# An antibody Fv against an RNA-binding S4 domain

A tryptophan surrounded by lysines and arginines marks this site on the target, an RNA-binding S4 domain-containing protein from Rhodospirillales. All structures and binding effects here are inferred by computation, not observed.

Target sequence: MEALRIDKWLWFARFCKSRSLAQHLLAEGGVILNERPVVKASATVRSGDELIFRQGRAWRRVLVLDLGHRRGPAPEAQGLYRELAAPEAATDPWEWPPALPFPTSDSPPGGTRRKP

Starting antibody Fv: VH: DVQLQESGPSLVKPSQTLSLTCSVTGDSISSGIWSWIRKFPGNRLEYMGYVDEDGDTAYNPSLKSRISITRDTSKNQYYLDLNSVTTEDTATYYCANDDEDYWGQGTLVTVSA VL: DIVLTQSPATLSVTPGNSVSLSCRASQSIRFALHWYQQKSHESPRLLIKFANTLESGIPSRFSGSGSGTDFTLSINSVETEDFGMYFCQQDDDDIPTFGGGTKLEIK

The two are predicted to dock like this:
Amino acid sequence: MEALRIDKWLWFARFCKSRSLAQHLLAEGGVILNERPVVKASATVRSGDELIFRQGRAWRRVLVLDLGHRRGPAPEAQGLYRELAAPEAATDPWEWPPALPFPTSDSPPGGTRRKP
Amino acid sequence: DVQLQESGPSLVKPSQTLSLTCSVTGDSISSGIWSWIRKFPGNRLEYMGYVDEDGDTAYNPSLKSRISITRDTSKNQYYLDLNSVTTEDTATYYCANDDEDYWGQGTLVTVSA
Amino acid sequence: DIVLTQSPATLSVTPGNSVSLSCRASQSIRFALHWYQQKSHESPRLLIKFANTLESGIPSRFSGSGSGTDFTLSINSVETEDFGMYFCQQDDDDIPTFGGGTKLEIK
């Protein structure tokens, strides 16, 4: 398998408790794939892709190492990715941390979105 | 438009296997999360389980040893098998798509001697 | 196990009046709560997802609020087409669960 839906991968990797919560994170603009925001539930990820996403009150930046085949225990899930930066606290779930790449005026966060 | 239609027997005897088919038109079952949900007499709803776009399944723990959800992508159908039924399994059974809130019309299955 | 308790079990209302329906979770489900409507002889229909997001095609007289354990579905100026059953559903786990429902009926 060369691609996996991002919502399923986030669930396999234990970043989200359920696929539905991962889909909600996508819809609210909380996921960046290779420096581009993604919102569609059907969006996919491949090994070698970089994801930036919210997890609770933190932003995570990871390299996708493996797509996995199930939601396994935490050590297995941790093998699916490599942390590219220490998690950074977010004070506003719609505000990008200053140290991360941020698209300009066309970005869904900040200007046009409200939290559901 | 996407349509889901349940089919199968309306009467099943205790200890038998309840088997239902969901026929899907207007979308491929390889594109989302496809579920079975039932409504008991007295209006209680129970999510039974799903099969997803890759053919992976998840089941309600209360049904874990009795339930199987399978699919046939060439027929664009997915299936519910519920083993060892009792009268407590009498319900209206729905197939549904979780991604986009499409539901079948429901089929009443009565479990009775 | 996450238990959802809906109240009241039955709510009688005159069309034109406003109502609120309650759903309480046994533990925090954050915002992972959905509201469904089911009219007689119909399949359930999603109204509100993630506590307060109105589904496409649902009239604006419906709204949702709450987070954590206490959630409310509000219907401003109930219309005759709104009578039926209303269910909340938690989606904080991989397998959702439903509340017991509230029947909205004409007074």

Numbering runs sequentially along each chain, not by an antibody scheme. Initially, heavy-chain carboxylates pair with target R5, K8 and R19, while the light chain meets target W11 and the stretch from K17 to H24. Each trial modifies the parent sequence, the best design so far, and only improvements are carried forward.

## The light-chain loops and the periphery

Suppose light-chain F31->Y/D91->R were introduced. What would happen to binding? It would likely improve greatly. In CDR-L1, Y31 keeps the packing on target H24 and adds L21. In CDR-L3, R91 retains the hydrogen bonds to target S18 and S20, and its longer side chain packs against S20.

Light-chain A32 and F50 also gain packing, and light-chain R30 loses its like-charge approach to target K17. A closer fit along the helix may explain the gain, though neither substitution is isolated. Both enter the parent sequence.

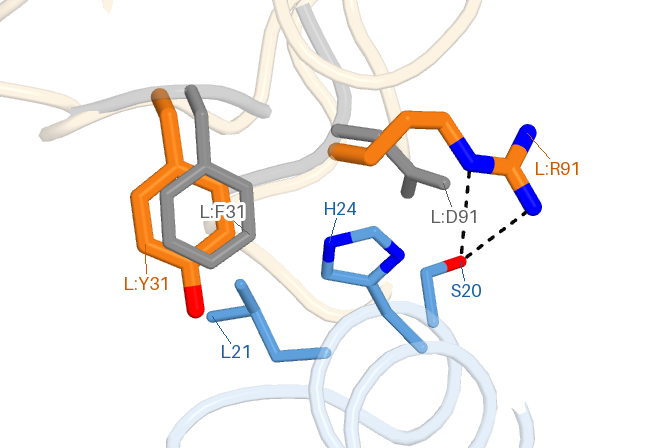
Light-chain F31->Y/D91->R beside target S20, L21 and H24, with old side chains gray, new ones orange and target residues blue. Here and below, any dashes link polar atoms that lie close in one sampled model; the text follows the consensus of the predictions, so the two can differ.

Does the light-chain F50->K/D92->G variant bind less well than the parent sequence? Yes, it is predicted to bind far less well. F50 in CDR-L2 lies against target S20 and H24, and D92 forms a salt bridge with target K17. The variant has no reliable pose, but losing a ring and an acid while adding positive charge plausibly suits this basic surface poorly.

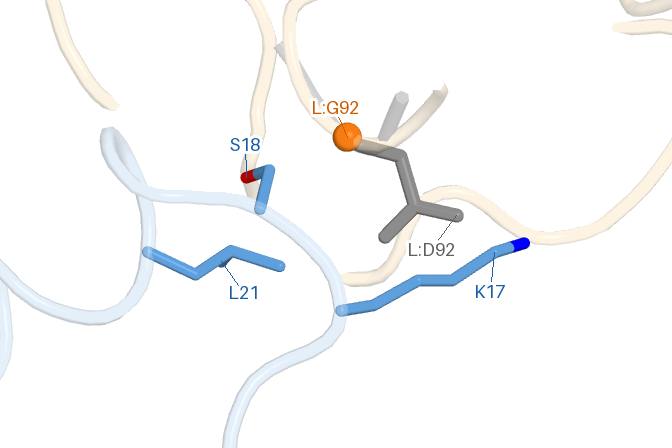
Light-chain D92->G, laid onto the parent's pose, near target K17, S18 and L21.

Is there any binding benefit from heavy-chain A58->G/E100->K? Yes, a predicted benefit. Neither position 58 in CDR-H2 nor 100 in CDR-H3 touches the target consistently, before or after, so the contacts do not explain it. Both substitutions are kept.

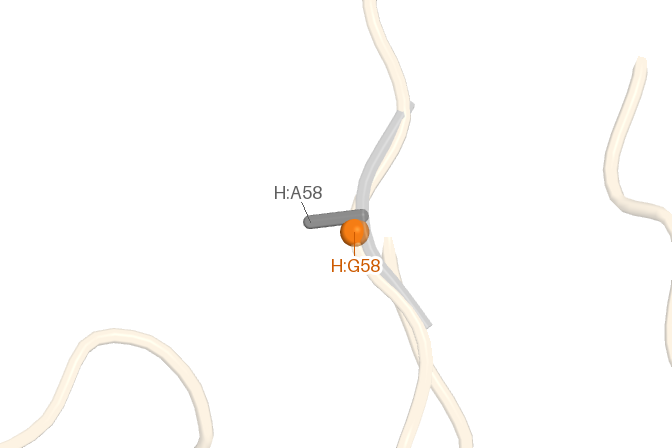
Heavy-chain A58->G, with no target residue close enough to draw.

## Around target K8, W11 and K17

Does heavy-chain D54->H/light-chain D92->T reduce binding? Yes, the predicted reduction is large. H54 in CDR-H2 rests on target L4 and K8 in place of a salt bridge to K8, and T92 only grazes its former partner, target K17. The pose shifts, and heavy-chain S31 and D99 release target R5. Losing charge pairs on both chains is a likely cause.

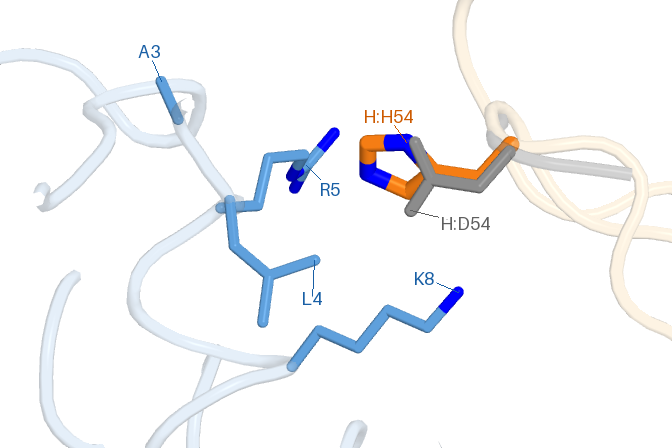
Heavy-chain D54->H beside target A3, L4, R5 and K8.

What happens to binding in the light-chain R30->I/D94->I variant? It likely drops sharply. Position 30 remains marginal, and I94 packs on target W11 as the aspartate does. Light-chain D92 gains a backbone hydrogen bond to target S18, but light-chain A32, F50 and R91 lose contacts with target L21 or S20. Extra hydrophobicity beside the tryptophan apparently cannot offset a looser hold on the helix.

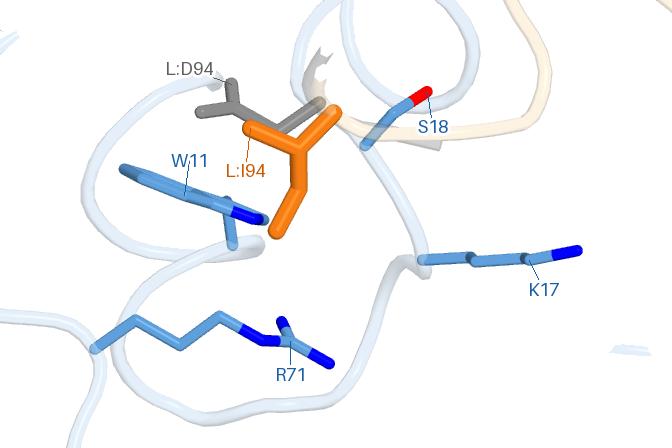
Light-chain D94->I beside target W11, K17, S18 and R71.

How would heavy-chain D56->Y/D98->N with light-chain R30->Y/Y31->V change the interaction? It would be expected to strengthen it. In CDR-H2, Y56 trades a salt bridge to target K8 for packing across K8, W11, F12 and R70, whose rings and long side chains suit an aromatic partner. N98 newly brushes target S20, Y30 stays peripheral, and V31 gives up most of the contact with target L21 and H24.

Heavy-chain S31 and D99 also lose their bonds to target R5. No single substitution can take the credit, and all four join the parent sequence.

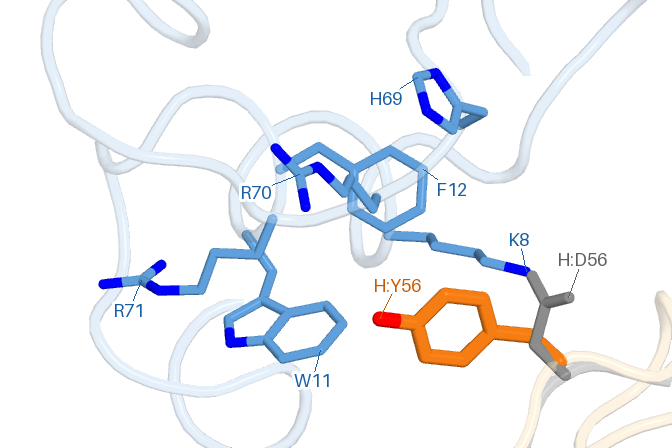
Heavy-chain D56->Y among target K8, W11, F12 and R70.

Suppose heavy-chain Y56->D/D99->S were introduced. How would binding respond? Probably with little change. D56 recovers the salt bridge to target K8 at the expense of the ring's packing, and S99 preserves the hydrogen bond to target Q23. Charge pairing and aromatic packing may be comparable options at position 56. The parent sequence stands.

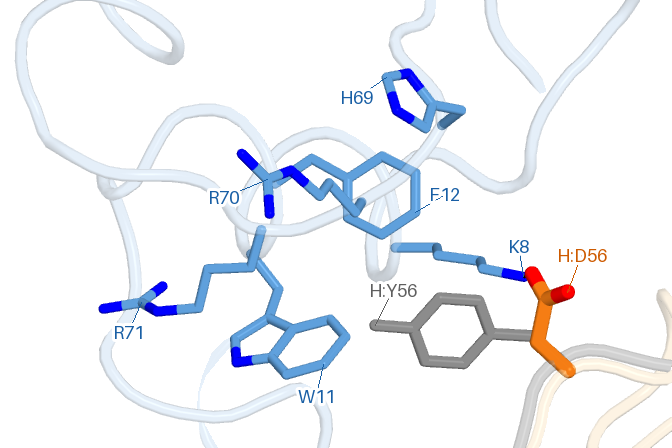
Heavy-chain Y56->D facing target K8, W11, F12 and R70.

Does the variant with heavy-chain I33->A/D54->N and light-chain D92->E/D94->N bind less well than the parent sequence? Yes, far less well in the prediction. In the parent, I33 of CDR-H1 packs on target R19, D54 and D92 pair with target K8 and K17, and D94 meets target W11. The variant cannot be placed with confidence, so reduced packing and negative charge are only possible causes.

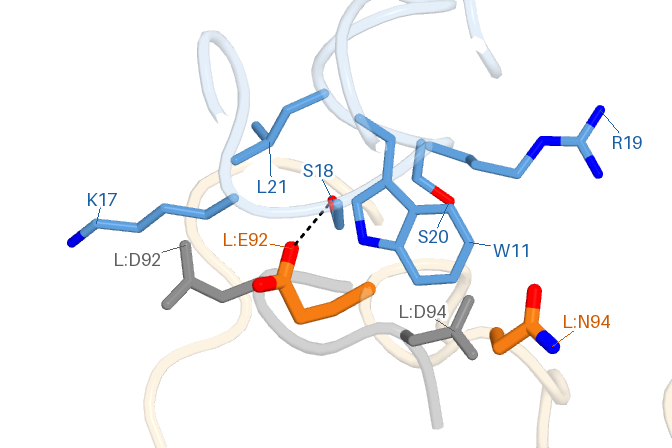
Light-chain D92->E/D94->N near target W11 and K17 through L21.

Does any binding benefit come from heavy-chain D52->V/light-chain R91->Q? None, as the pair is a large predicted liability. D52 in CDR-H2 bridges target K8 and R19, which valine cannot do, while R91 engages target S18 and S20. The missing carboxylate is a reasonable suspect, but no dependable pose emerges and the two effects cannot be separated.

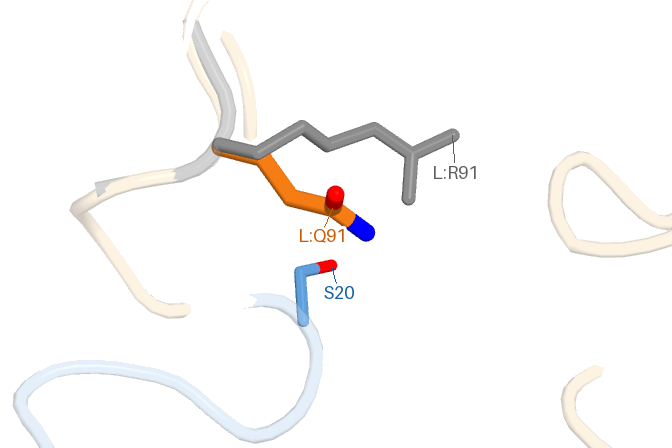
Light-chain R91->Q, laid onto the parent's pose, beside target S20.

Does heavy-chain S30->T/Y56->D reduce binding? No, predicted binding holds. Position 30 in CDR-H1 makes no lasting contact as either residue, and D56 again exchanges broad packing for a salt bridge to target K8. The trade appears even, and neither substitution is kept.

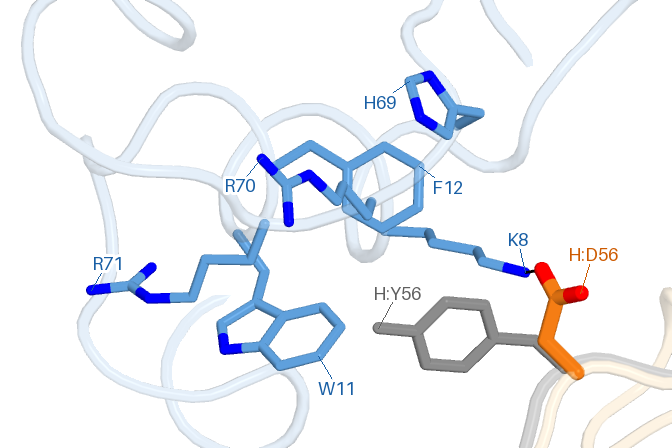
Heavy-chain Y56->D with target K8, W11, F12 and H69 through R71.

What happens to binding in the heavy-chain Y56->V/light-chain S28->N variant? It likely falls a long way. V56 scarcely reaches target K8, and N28 in CDR-L1 loses a faint contact with target K17. Valine supplies neither tyrosine's broad surface nor aspartate's charge, which may explain the loss.

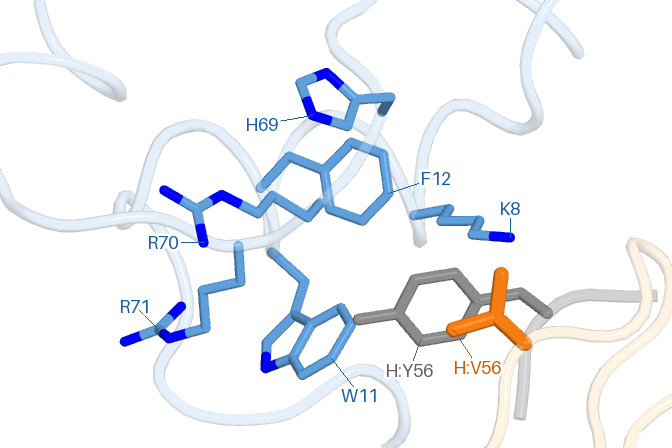
Heavy-chain Y56->V near target K8, W11, F12 and R70.

How would heavy-chain I33->S/Y50->I/Y56->R with light-chain R91->K change the interaction? It would probably weaken it greatly. R56 replaces aromatic packing with a positive charge close to target K8. S33 hardly touches target R19, I50 loses a glancing contact with target W11, and K91 lacks the hydrogen bond to target S20. Repulsion and lost contacts seem to outweigh a new hydrogen bond from light-chain D94 to target W11.

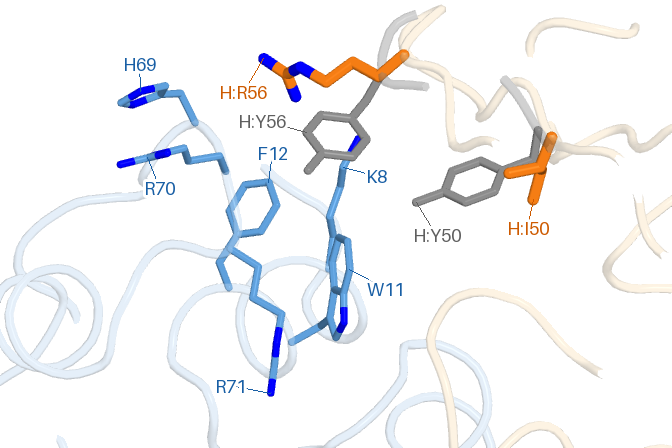
Heavy-chain Y50->I/Y56->R near target K8, W11, F12 and R70.

## Target R5 and the helix from R19 to H24

Suppose heavy-chain I33->W/E53->Y were introduced. What would happen to binding? It would probably weaken. W33 still packs on target R19. Y53 in CDR-H2 lies against target R5 and K8 and hydrogen-bonds to D7, but forfeits glutamate's salt bridges to R5 and R19. These arginines may prefer an acidic partner, although the bulk of W33 could also contribute.

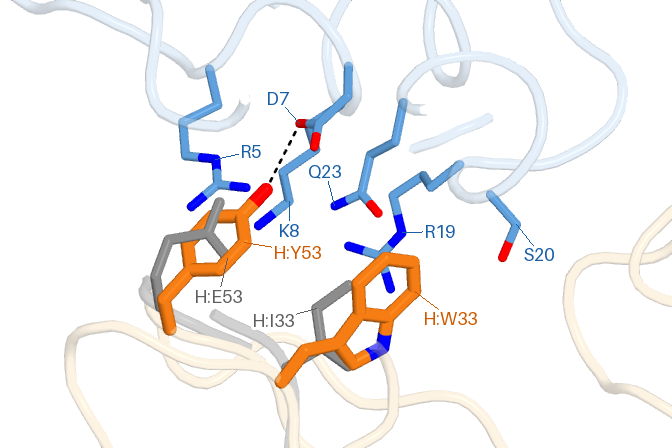
Heavy-chain I33->W/E53->Y beside target R5, D7, K8 and R19.

Does the light-chain R91->S/D92->Q variant bind less well than the parent sequence? No, it is predicted to bind about as well. S91 loses packing but keeps the hydrogen bonds to target S18 and S20. Q92 gives up the salt bridge, yet packs on target K17 and L21 and adds a backbone hydrogen bond to S18. Neither charge seems essential when both are replaced this way. The parent sequence is unchanged.

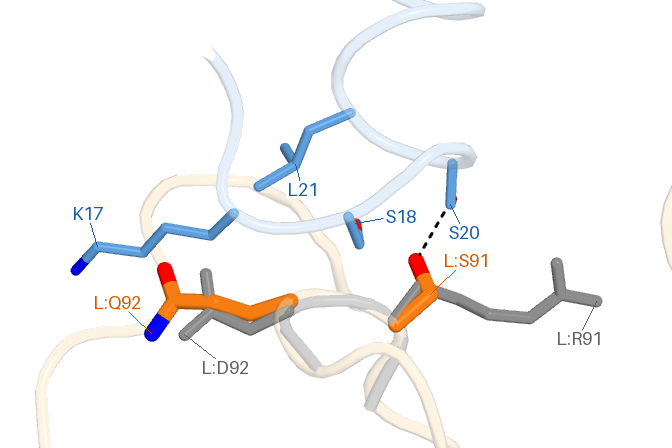
Light-chain R91->S/D92->Q beside target K17, S18, S20 and L21.

Is there any binding benefit from heavy-chain Y56->D/light-chain V31->F? Neither benefit nor harm is predicted. D56 swaps its packing for the salt bridge to target K8, and F31 restores packing on target L21 and H24. Even with that ring back against the helix, the variant does not displace the parent sequence.

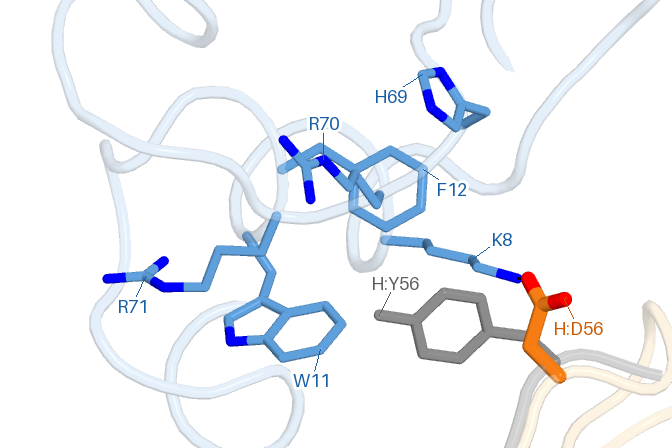
Heavy-chain Y56->D alongside target K8, W11, F12 and R70.

Does heavy-chain D99->E/light-chain D93->G reduce binding? No, binding is expected to hold. The longer E99 reaches a salt bridge with target R5, but approaches the like charge of D7 and packs on Q23 instead of hydrogen-bonding to it. These effects may cancel, while position 93 in CDR-L3 only skims the target either way. Neither substitution is retained.

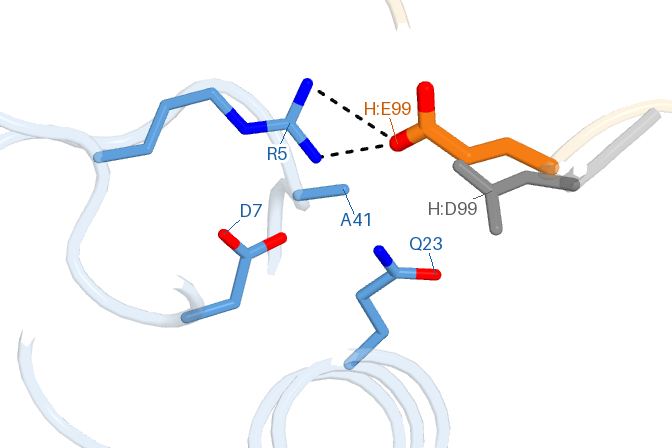
Heavy-chain D99->E among target R5, D7, Q23 and A41.

What happens to binding with heavy-chain G32->K/D99->N and light-chain V31->I/F50->W? It likely goes down. W50 adds packing on target L21 and a hydrogen bond to H24, but light-chain A32 loses its own contact with L21. N99 drops the hydrogen bond to target Q23, K32 loses a faint touch on target R5, and I31 remains marginal at target H24. The larger ring's gains apparently fail to cover the losses.

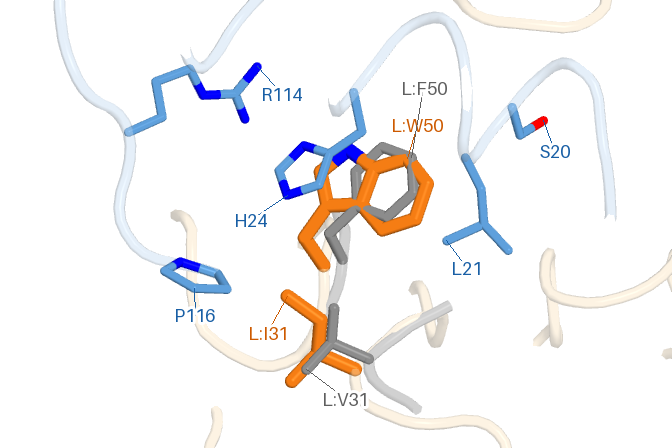
Light-chain V31->I/F50->W near target S20, L21 and H24.

## The whole interface

The best design comes from the sixth trial and is predicted to bind far better than the start. It carries heavy-chain D56->Y/A58->G/D98->N/E100->K and light-chain R30->Y/F31->V/D91->R.

Final sequence: VH: DVQLQESGPSLVKPSQTLSLTCSVTGDSISSGIWSWIRKFPGNRLEYMGYVDEDGYTGYNPSLKSRISITRDTSKNQYYLDLNSVTTEDTATYYCANNDKDYWGQGTLVTVSA VL: DIVLTQSPATLSVTPGNSVSLSCRASQSIYVALHWYQQKSHESPRLLIKFANTLESGIPSRFSGSGSGTDFTLSINSVETEDFGMYFCQQRDDDIPTFGGGTKLEIK

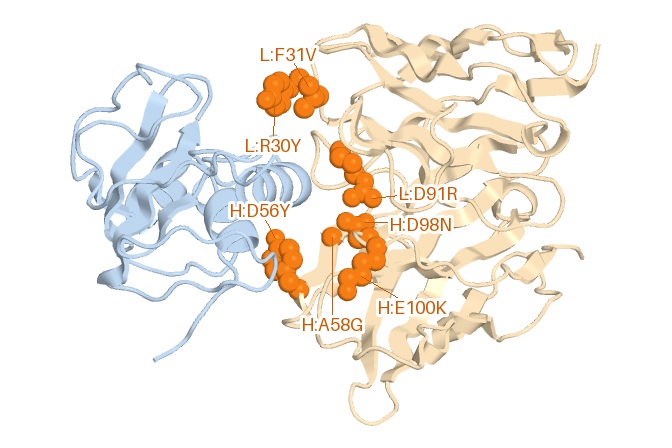
The final complex, with the target pale blue, the binder pale orange and side chains that differ from the start as orange spheres.

The predictions favor an acidic cluster at heavy-chain D52, E53 and D54 facing target R5, K8 and R19, with heavy-chain I33 packed on R19. Heavy-chain position 56 accepts either tyrosine spread over the target's W11 patch or aspartate paired with its K8.

On the light chain, they favor F50 against target S20 and H24, D94 beside target W11, and polar residues at 91 and 92 that engage target K17, S18 and S20. Arginine with aspartate and serine with glutamine serve about equally there.

Because substitutions come in groups, these preferences remain inferences. The predictions argue against stripping the CDR-H2 acid cluster, shrinking heavy-chain I33, placing valine or arginine at heavy-chain 56, or assuming that a larger ring with more contacts will bind better.